# Mutating a minibinder against a phosphohistidine phosphatase

The target, a phosphohistidine phosphatase from Dermabacteraceae: MRHGKAENSAPTDKERPLASKGVTQARAVGDYLRSQGICPTRVLVSSAQRTRDTWDALRPGLPDFDGDVSVHDEFYATGPAEVLEELHRLPADESVVLVIGHEPVMSSLASHLADEESSDSGATAQVRLGMPTGSVSVFSGRLGSWAELGEDSLSLHALLRG

The starting design, a 90-residue helical minibinder: MSLEEIREILKKILNKMSLEELIKLDEEVREGVTDDLDVKSDSERFMEYAGKNIKDRDEFERQLREALIIFIMQAVINAIEKLRKEGLIQ

Structure prediction before any mutation:
């Protein structure tokens, strides 16, 4: 997921909070995930204020959420390989994982993971061109462990705009 | 013309451009488009990451090309949406 639209003013870039539009986008994603019966078991967020605010705004849509949330400084200025390495370390009993991060990393990782044959062609085309603020790419797959996560390992089903 | 139609046209144009042309277009788009700090911040942090961490020239150019297409597309689409919202274009 890419964070919602952020304010244009703060002491530093890392401290830019969500704008009101960004809060609305994140709530829409929370409602969507609930409507699809998707509840994360684990959430990984960048340490930027806007990604943390995105989770906070999304969370009320998921009343059954009982998982862990971790904040990752390394996600703020990173590449898709570094995010993938962190996902590889997840316990095998984590069944539904939400990552909230930044461009171009979220789009690059989504494009890398999506198996073209099993994925929605529209969603695949859209993530290759960038994810809008407050959008979520939804995947599924049958992996024995998170270490198997890699190129073409998942089916991309949708890119939802919040 | 819908944003989806505009995206498809831009995709075809950008995919035919050289890396040097994409770098120049990205600079021009950011100078000519109003300050979207989400795009600017993402671009600046990517350039810092890539310069420090991607040692293989072919991999650097591949990731840079992919990122530039994303940044240009987002900046242009955001600008069009803003102009339509302000009633300056249809």
């Amino acid at each position: 997921m890419r964070h919602g639209k952020a304010e244009n003013s703060a002491p530093t870039d890392k401290e830019r909070p969500l704008a009101s539009k960004g809060v609305t986008q994140a709530r829409a994603v929370g409602d969507y995930l609930r409507s699809q019966g998707i509840c994360p078991t684990r959430v990984l967020v960048s340490s930027a204020q806007r990604t943390r605010d995105t989770w906070d705004a999304l969370r009320p849509g998921l009343p059954d959420f009982d998982g862990d949330v971790s904040v990752h400084d390394e996600f703020y200025a990173t590449g898709p390989a570094e995010v993938l390495e962190e996902l590889h370390r997840l316990p095998a009993d984590e069944s539904v994982v939400l990552v909230i991060g930044h461009e171009p990393v979220m789009s690059s990782l989504a494009s890398h993971l999506a198996d073209e044959e099993s994925s929605d062609s529209g969603a695949t085309a859209q993530v290759r061109l960038g994810m809008p603020t407050g959008s979520v790419s939804v995947f599924s797959g049958r992996l024995g462990s998170w270490a198997e996560l890699g190129e073409d390992s998942l089916s991309l089903h949708a890119l939802l705009r919040g | 013309m819908s944003l989806e139609e505009i995206r498809e046209i831009l995709k075809k144009i950008l995919n035919k451009m050289s890396l040097e042309e994409l770098i120049k277009l990205d600079e021009e788009v950011r100078e000519g488009v109003t300050d979207d700090l989400d795009v600017k911040s993402d671009s600046e942090r990517f350039m810092e990451y890539a310069g420090k961490n991607i040692k293989d020239r072919d991999e650097f150019e591949r990731q840079l090309r992919e990122a530039l297409i994303i940044f240009i597309m987002q900046a242009v689409i955001n600008a069009i949406e803003k102009l339509r919202k302000e009633g300056l274009i249809q």

The site is made largely of loops. One side is rich in the target's charged residues, including Arg2, Lys5, Asp13, Arg16 and Arg50, and is met by the binder's third helix and the loop before it. That helix also reaches the target's Tyr76 to Gly79 and Glu82. The binder's fourth helix covers the target's Pro104, and both its first and fourth helices approach Leu129 and Arg161.

All structures and binding outcomes here are predictions, not measurements. Each step mutates the working design, the best so far, and is compared with it.

## Step 1: D36E/R45M

With D36E/R45M, the modelled interaction gets weaker. Binder Glu36 keeps the salt bridge to target Lys5. Met45 still lies against the target's Tyr76 and Ala77, but lacks arginine's salt bridge to Asp13 and hydrogen bond to the Tyr76 backbone. Binder Tyr49 also loses its hydrogen bond to target Glu82. These losses point to R45M, though it is not tested alone.

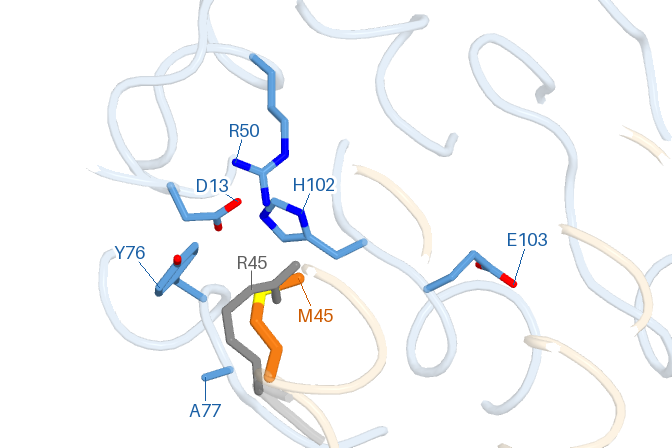
R45M, with the old side chain in gray, the new one in orange, and target residues including Asp13, Arg50 and Tyr76 in blue. In every panel, a dashed line is a polar contact in that particular model; only those that persist from model to model count as bonds in the text.

## Step 2: K11W/E81W

Computed binding goes down with K11W/E81W. Binder Trp11 adds the target's Arg128 to the existing Leu129 contact, while Trp81 gives up a salt bridge to target Arg161. Binder Glu4 picks up that arginine, but the new contacts apparently do not repay the cost of the pair.

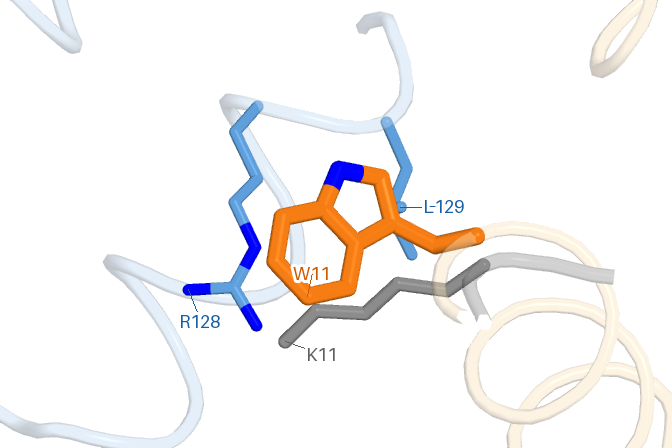
K11W beside the target's Arg128 and Leu129.

## Step 3: L37Q

The L37Q variant is expected to be a stronger binder and becomes the working design. Like leucine, binder Gln37 rests against the target's Asn8 and Arg16, and its backbone now hydrogen-bonds to Asn8. A polar side chain may suit these polar neighbours better, though the new bond does not itself require glutamine.

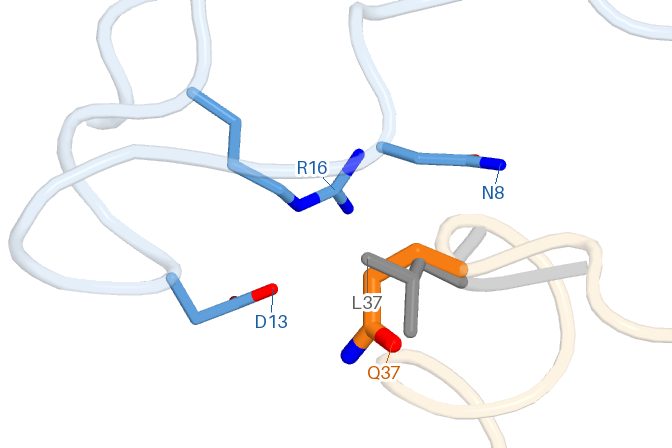
L37Q with the target's Asn8, Asp13 and Arg16.

## Step 4: I23K/V39L

I23K/V39L strengthens the modelled interaction, and both mutations join Gln37 in the working design. Binder position 23 has no lasting target contact before or after, and Leu39 only grazes target Arg2.

The visible gains are on the binder's first helix: Leu3 meets target Leu129 as Lys11 leaves it, and Arg7 trades an unfavourable closeness to target Arg161 for a hydrogen bond to the Arg128 backbone. The benefit may be indirect, and neither mutation can claim it alone.

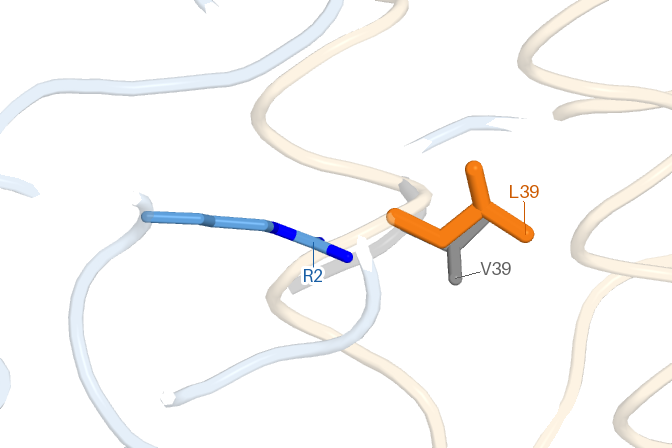
V39L near the target's Arg2.

## Step 5: R7Y

R7Y leaves computed binding about level, so arginine stays. Binder Tyr7 lies along the target's Arg128 and Leu129 as arginine does, but without the hydrogen bond to the Arg128 backbone. Covering this surface seems to matter more than that particular bond.

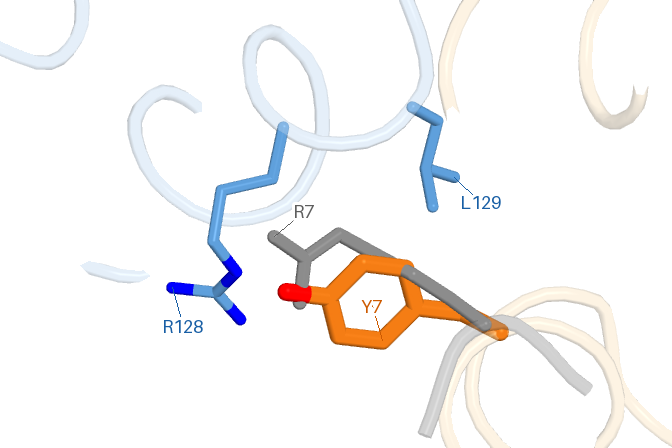
R7Y against the target's Arg128 and Leu129.

## Step 6: Y49V

The modelled interaction weakens with Y49V. Binder Tyr49 spans the target's Ala77, Thr78, Gly79 and Glu82, and hydrogen-bonds to the glutamate. Valine reaches only the first two and has no hydroxyl to offer, which probably explains the decline.

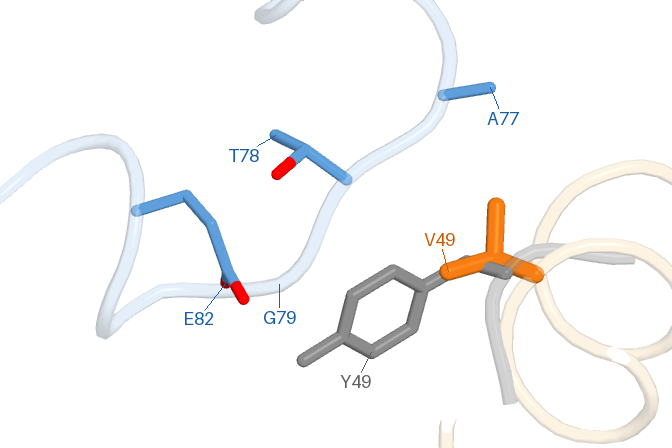
Y49V with the target's Ala77, Thr78, Gly79 and Glu82.

## Step 7: D42Q

D42Q sends computed binding sharply down. Binder Gln42 still touches target Glu103, but its neutral amide cannot replace aspartate's salt bridge to Arg2. The binder's first helix also loses its Leu3 contact with target Leu129 and its Arg7 contacts with target Arg128. The negative charge looks like an anchor for the wider interface.

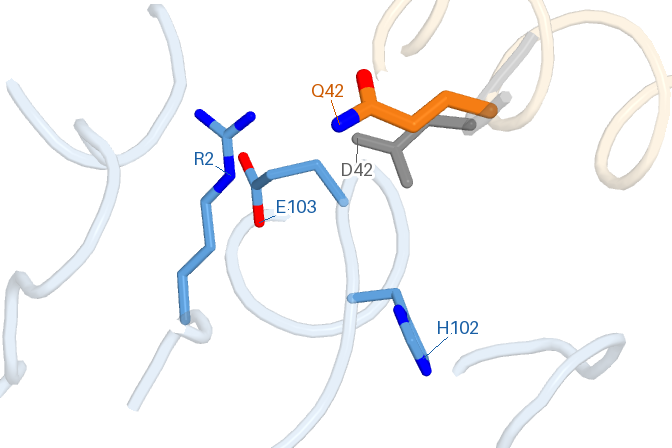
D42Q among the target's Arg2, His102 and Glu103.

## Step 8: F46A

With F46A, the design is expected to be a much weaker binder. Binder Ala46 still touches target Pro104, but a methyl group covers far less than a phenyl ring, and aromatic rings stack well against proline. The same first-helix contacts disappear as in step 7, so the phenylalanine may also help seat the binder.

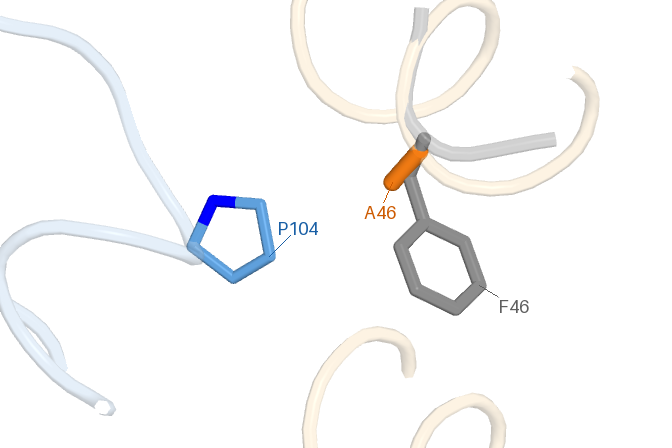
F46A next to the target's Pro104.

## Step 9: L3N

Computed binding falls with L3N. Binder Leu3 makes a hydrophobic contact with target Leu129, whereas the polar asparagine leaves it and merely brushes Arg161. Binder Arg7 shifts from target Arg128 to other backbone partners and again sits near the like-charged Arg161. The leucine plausibly helps hold the first helix in place.

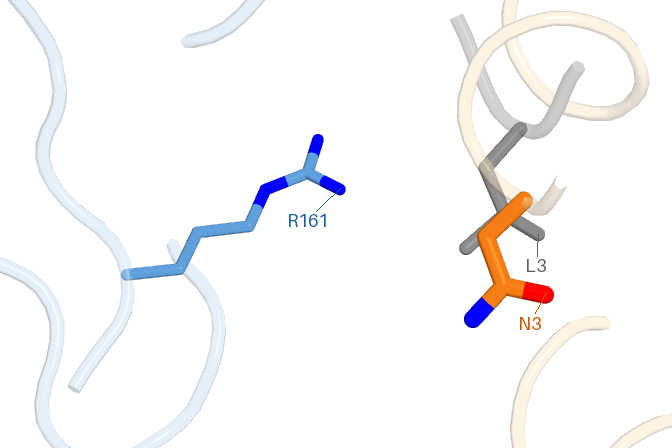
L3N near the target's Arg161, with the old binder overlaid on the new pose.

## Step 10: E4D/Y49R

The modelled interaction gets much weaker with E4D/Y49R. Binder Asp4 gains a salt bridge to target Arg161, where Glu4 only skims Ala125 and Leu129. Binder Arg49 could in principle pair with target Glu82, yet it touches only Ala77 and Thr78. Given step 6, losing tyrosine is the likelier cause, though E4D may contribute.

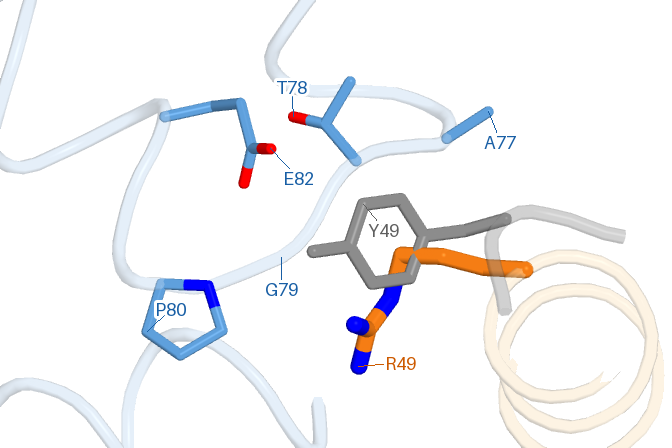
Y49R beside the target's Ala77 to Pro80 and Glu82.

## Step 11: D42E

D42E makes no real difference to computed binding, and aspartate is retained. Binder Glu42 keeps the salt bridge to target Arg2, adding contact with His102 and a hydrogen bond to the Glu103 backbone. Meanwhile, binder Arg45 loses its hydrogen bond to target Tyr76. Glutamate and glutamine are similar in size, so comparison with step 7 suggests that charge is what counts here.

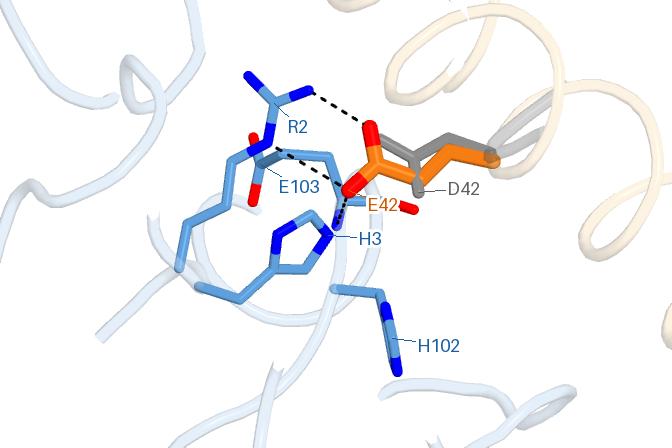
D42E with the target's Arg2, His3, His102 and Glu103.

## Step 12: Q37W/M73Y

The Q37W/M73Y variant is expected to bind about as well as the working design and is not adopted. Binder Trp37 keeps its hold on target Asn8 and swaps side-chain contact with Arg16 for a backbone hydrogen bond. Binder Tyr73 meets target Leu129, as methionine does. Both positions seem to have room for a ring, unless opposing effects cancel.

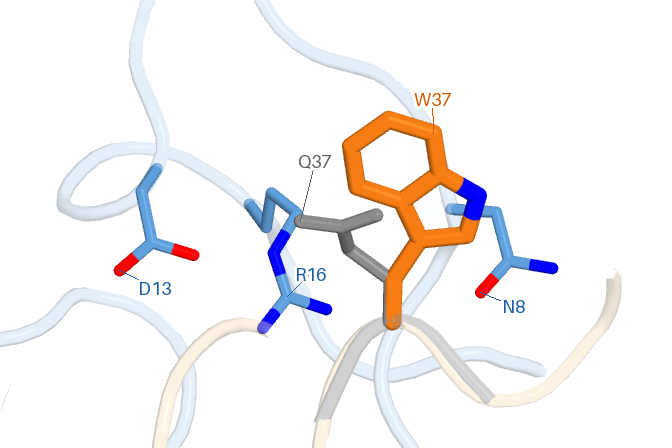
Q37W near the target's Asn8, Asp13 and Arg16.

## Step 13: A67I

A67I lowers computed binding. Both alanine and isoleucine touch target Pro104, so the direct contact does not explain the result. Farther away, binder Arg45 loses its hydrogen bond to target Tyr76 and its contact with His102. That also happens in step 11 at no net cost, so crowding by the branched side chain is only a possible explanation.

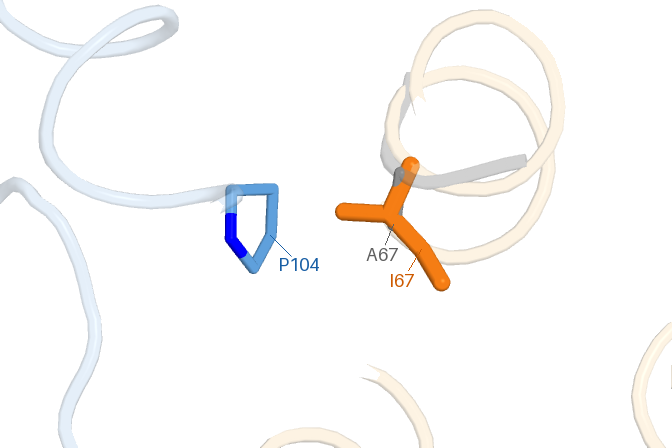
A67I against the target's Pro104.

## Step 14: Q37E/L39M

The modelled interaction holds steady with Q37E/L39M, and the working design is unchanged. Binder Glu37 keeps glutamine's contacts and adds a backbone hydrogen bond to target Arg16, but forms no salt bridge with it. Binder Met39, like leucine, hardly reaches target Arg2. With tryptophan also accommodated, position 37 appears fairly permissive.

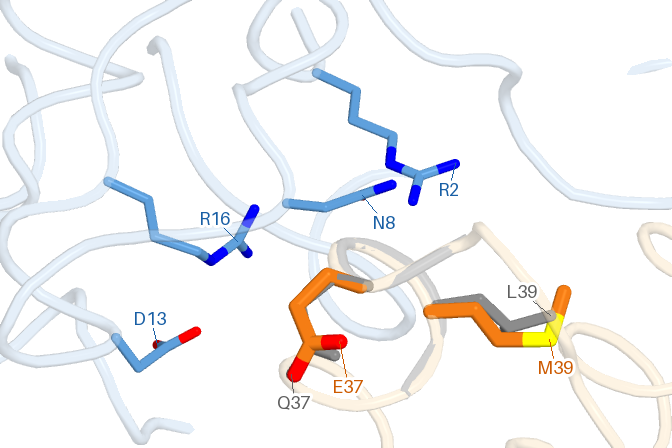
Q37E/L39M with the target's Arg2, Asn8, Asp13 and Arg16.

## Step 15: R45S/Q74N

R45S/Q74N is expected to give a weaker binder. Binder Ser45 retains only target Ala77, losing the salt bridge to Asp13 and the contacts with Tyr76 and His102. The shorter Asn74 slips off target Gly130, and the first helix loses contacts too. Either mutation could be responsible, but as in step 1, escaping the like-charged target Arg50 brings no net gain.

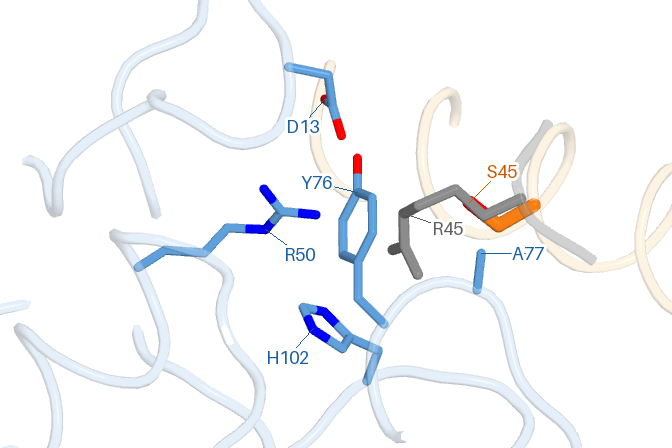
R45S with the target's Asp13, Arg50, Tyr76, Ala77 and His102.

## Step 16: Y49M

Computed binding drops steeply with Y49M. Of tyrosine's target partners, binder Met49 keeps only Thr78, and the hydrogen bond to Glu82 is gone. A long, flexible hydrophobic chain seems a poor substitute for a flat ring tipped with a hydroxyl.

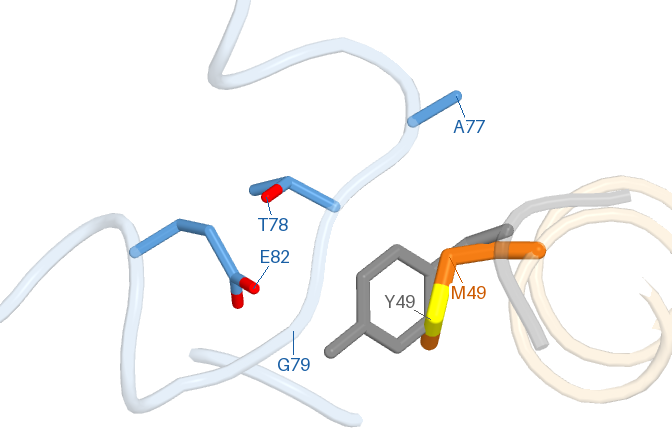
Y49M alongside the target's Ala77, Thr78, Gly79 and Glu82.

## Step 17: Y49E/E81Y

With Y49E/E81Y, the modelled interaction gets weaker. Binder Glu49 touches only target Ala77 and may be repelled by Glu82. Binder Tyr81 loses the salt bridge to target Arg161 and finds no stable partner. Both mutations remove a polar interaction, and their shares cannot be separated.

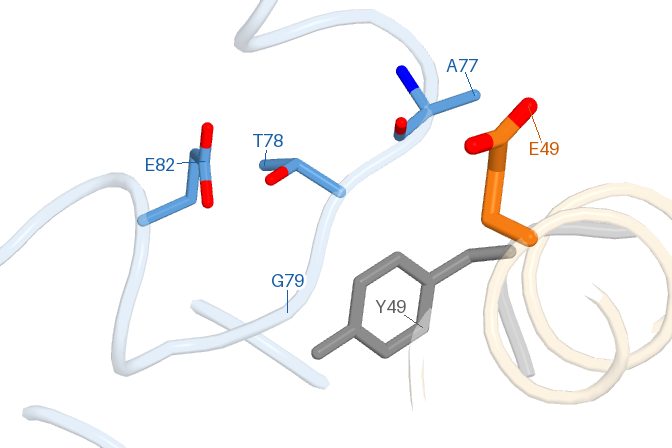
Y49E with the target's Ala77, Thr78, Gly79 and Glu82.

## The final design

The best design comes from step 4 and carries I23K/L37Q/V39L. It is predicted to bind far more strongly than the start, with a confidently modelled interface.

Its sequence: MSLEEIREILKKILNKMSLEELKKLDEEVREGVTDDQDLKSDSERFMEYAGKNIKDRDEFERQLREALIIFIMQAVINAIEKLRKEGLIQ

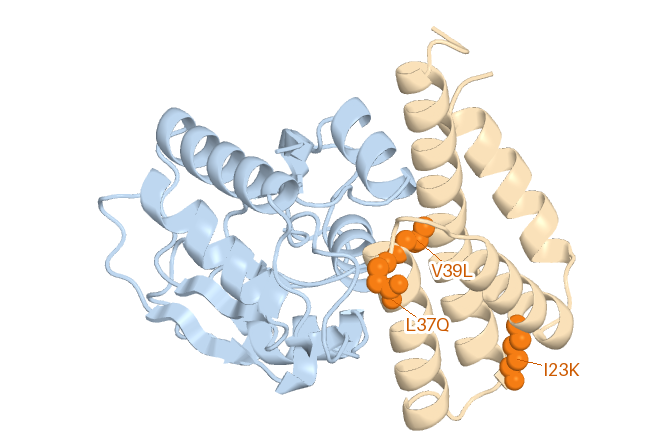
The final complex, with the target in pale blue, the binder in pale orange, and side chains that differ from the start as orange spheres.

## What this target wants

The predictions favor an acid at binder position 42, either Asp or Glu, facing target Arg2. They also favor the large ring of Phe46 against target Pro104, and Tyr49 reaching along the loop to target Glu82. Binder Leu3 suits target Leu129, and position 67 does better with alanine than isoleucine.

Binder Arg45, paired with target Asp13, and Glu81, paired with target Arg161, look worth keeping, though they are only changed alongside other mutations. Binder Asp38 bridges target Lys5 and Arg16, and Ser41 hydrogen-bonds to target Asp13 and Arg50, but neither is tested.

Around this core, the models prefer Gln to Leu at binder position 37, favor Lys23 and Leu39 as a pair, and allow some variety at 7, 37, 39 and 73. They argue against neutralizing position 42, shrinking 46, replacing Tyr49 or putting a small polar residue at 3, and they do not reward a mutation simply for adding contacts.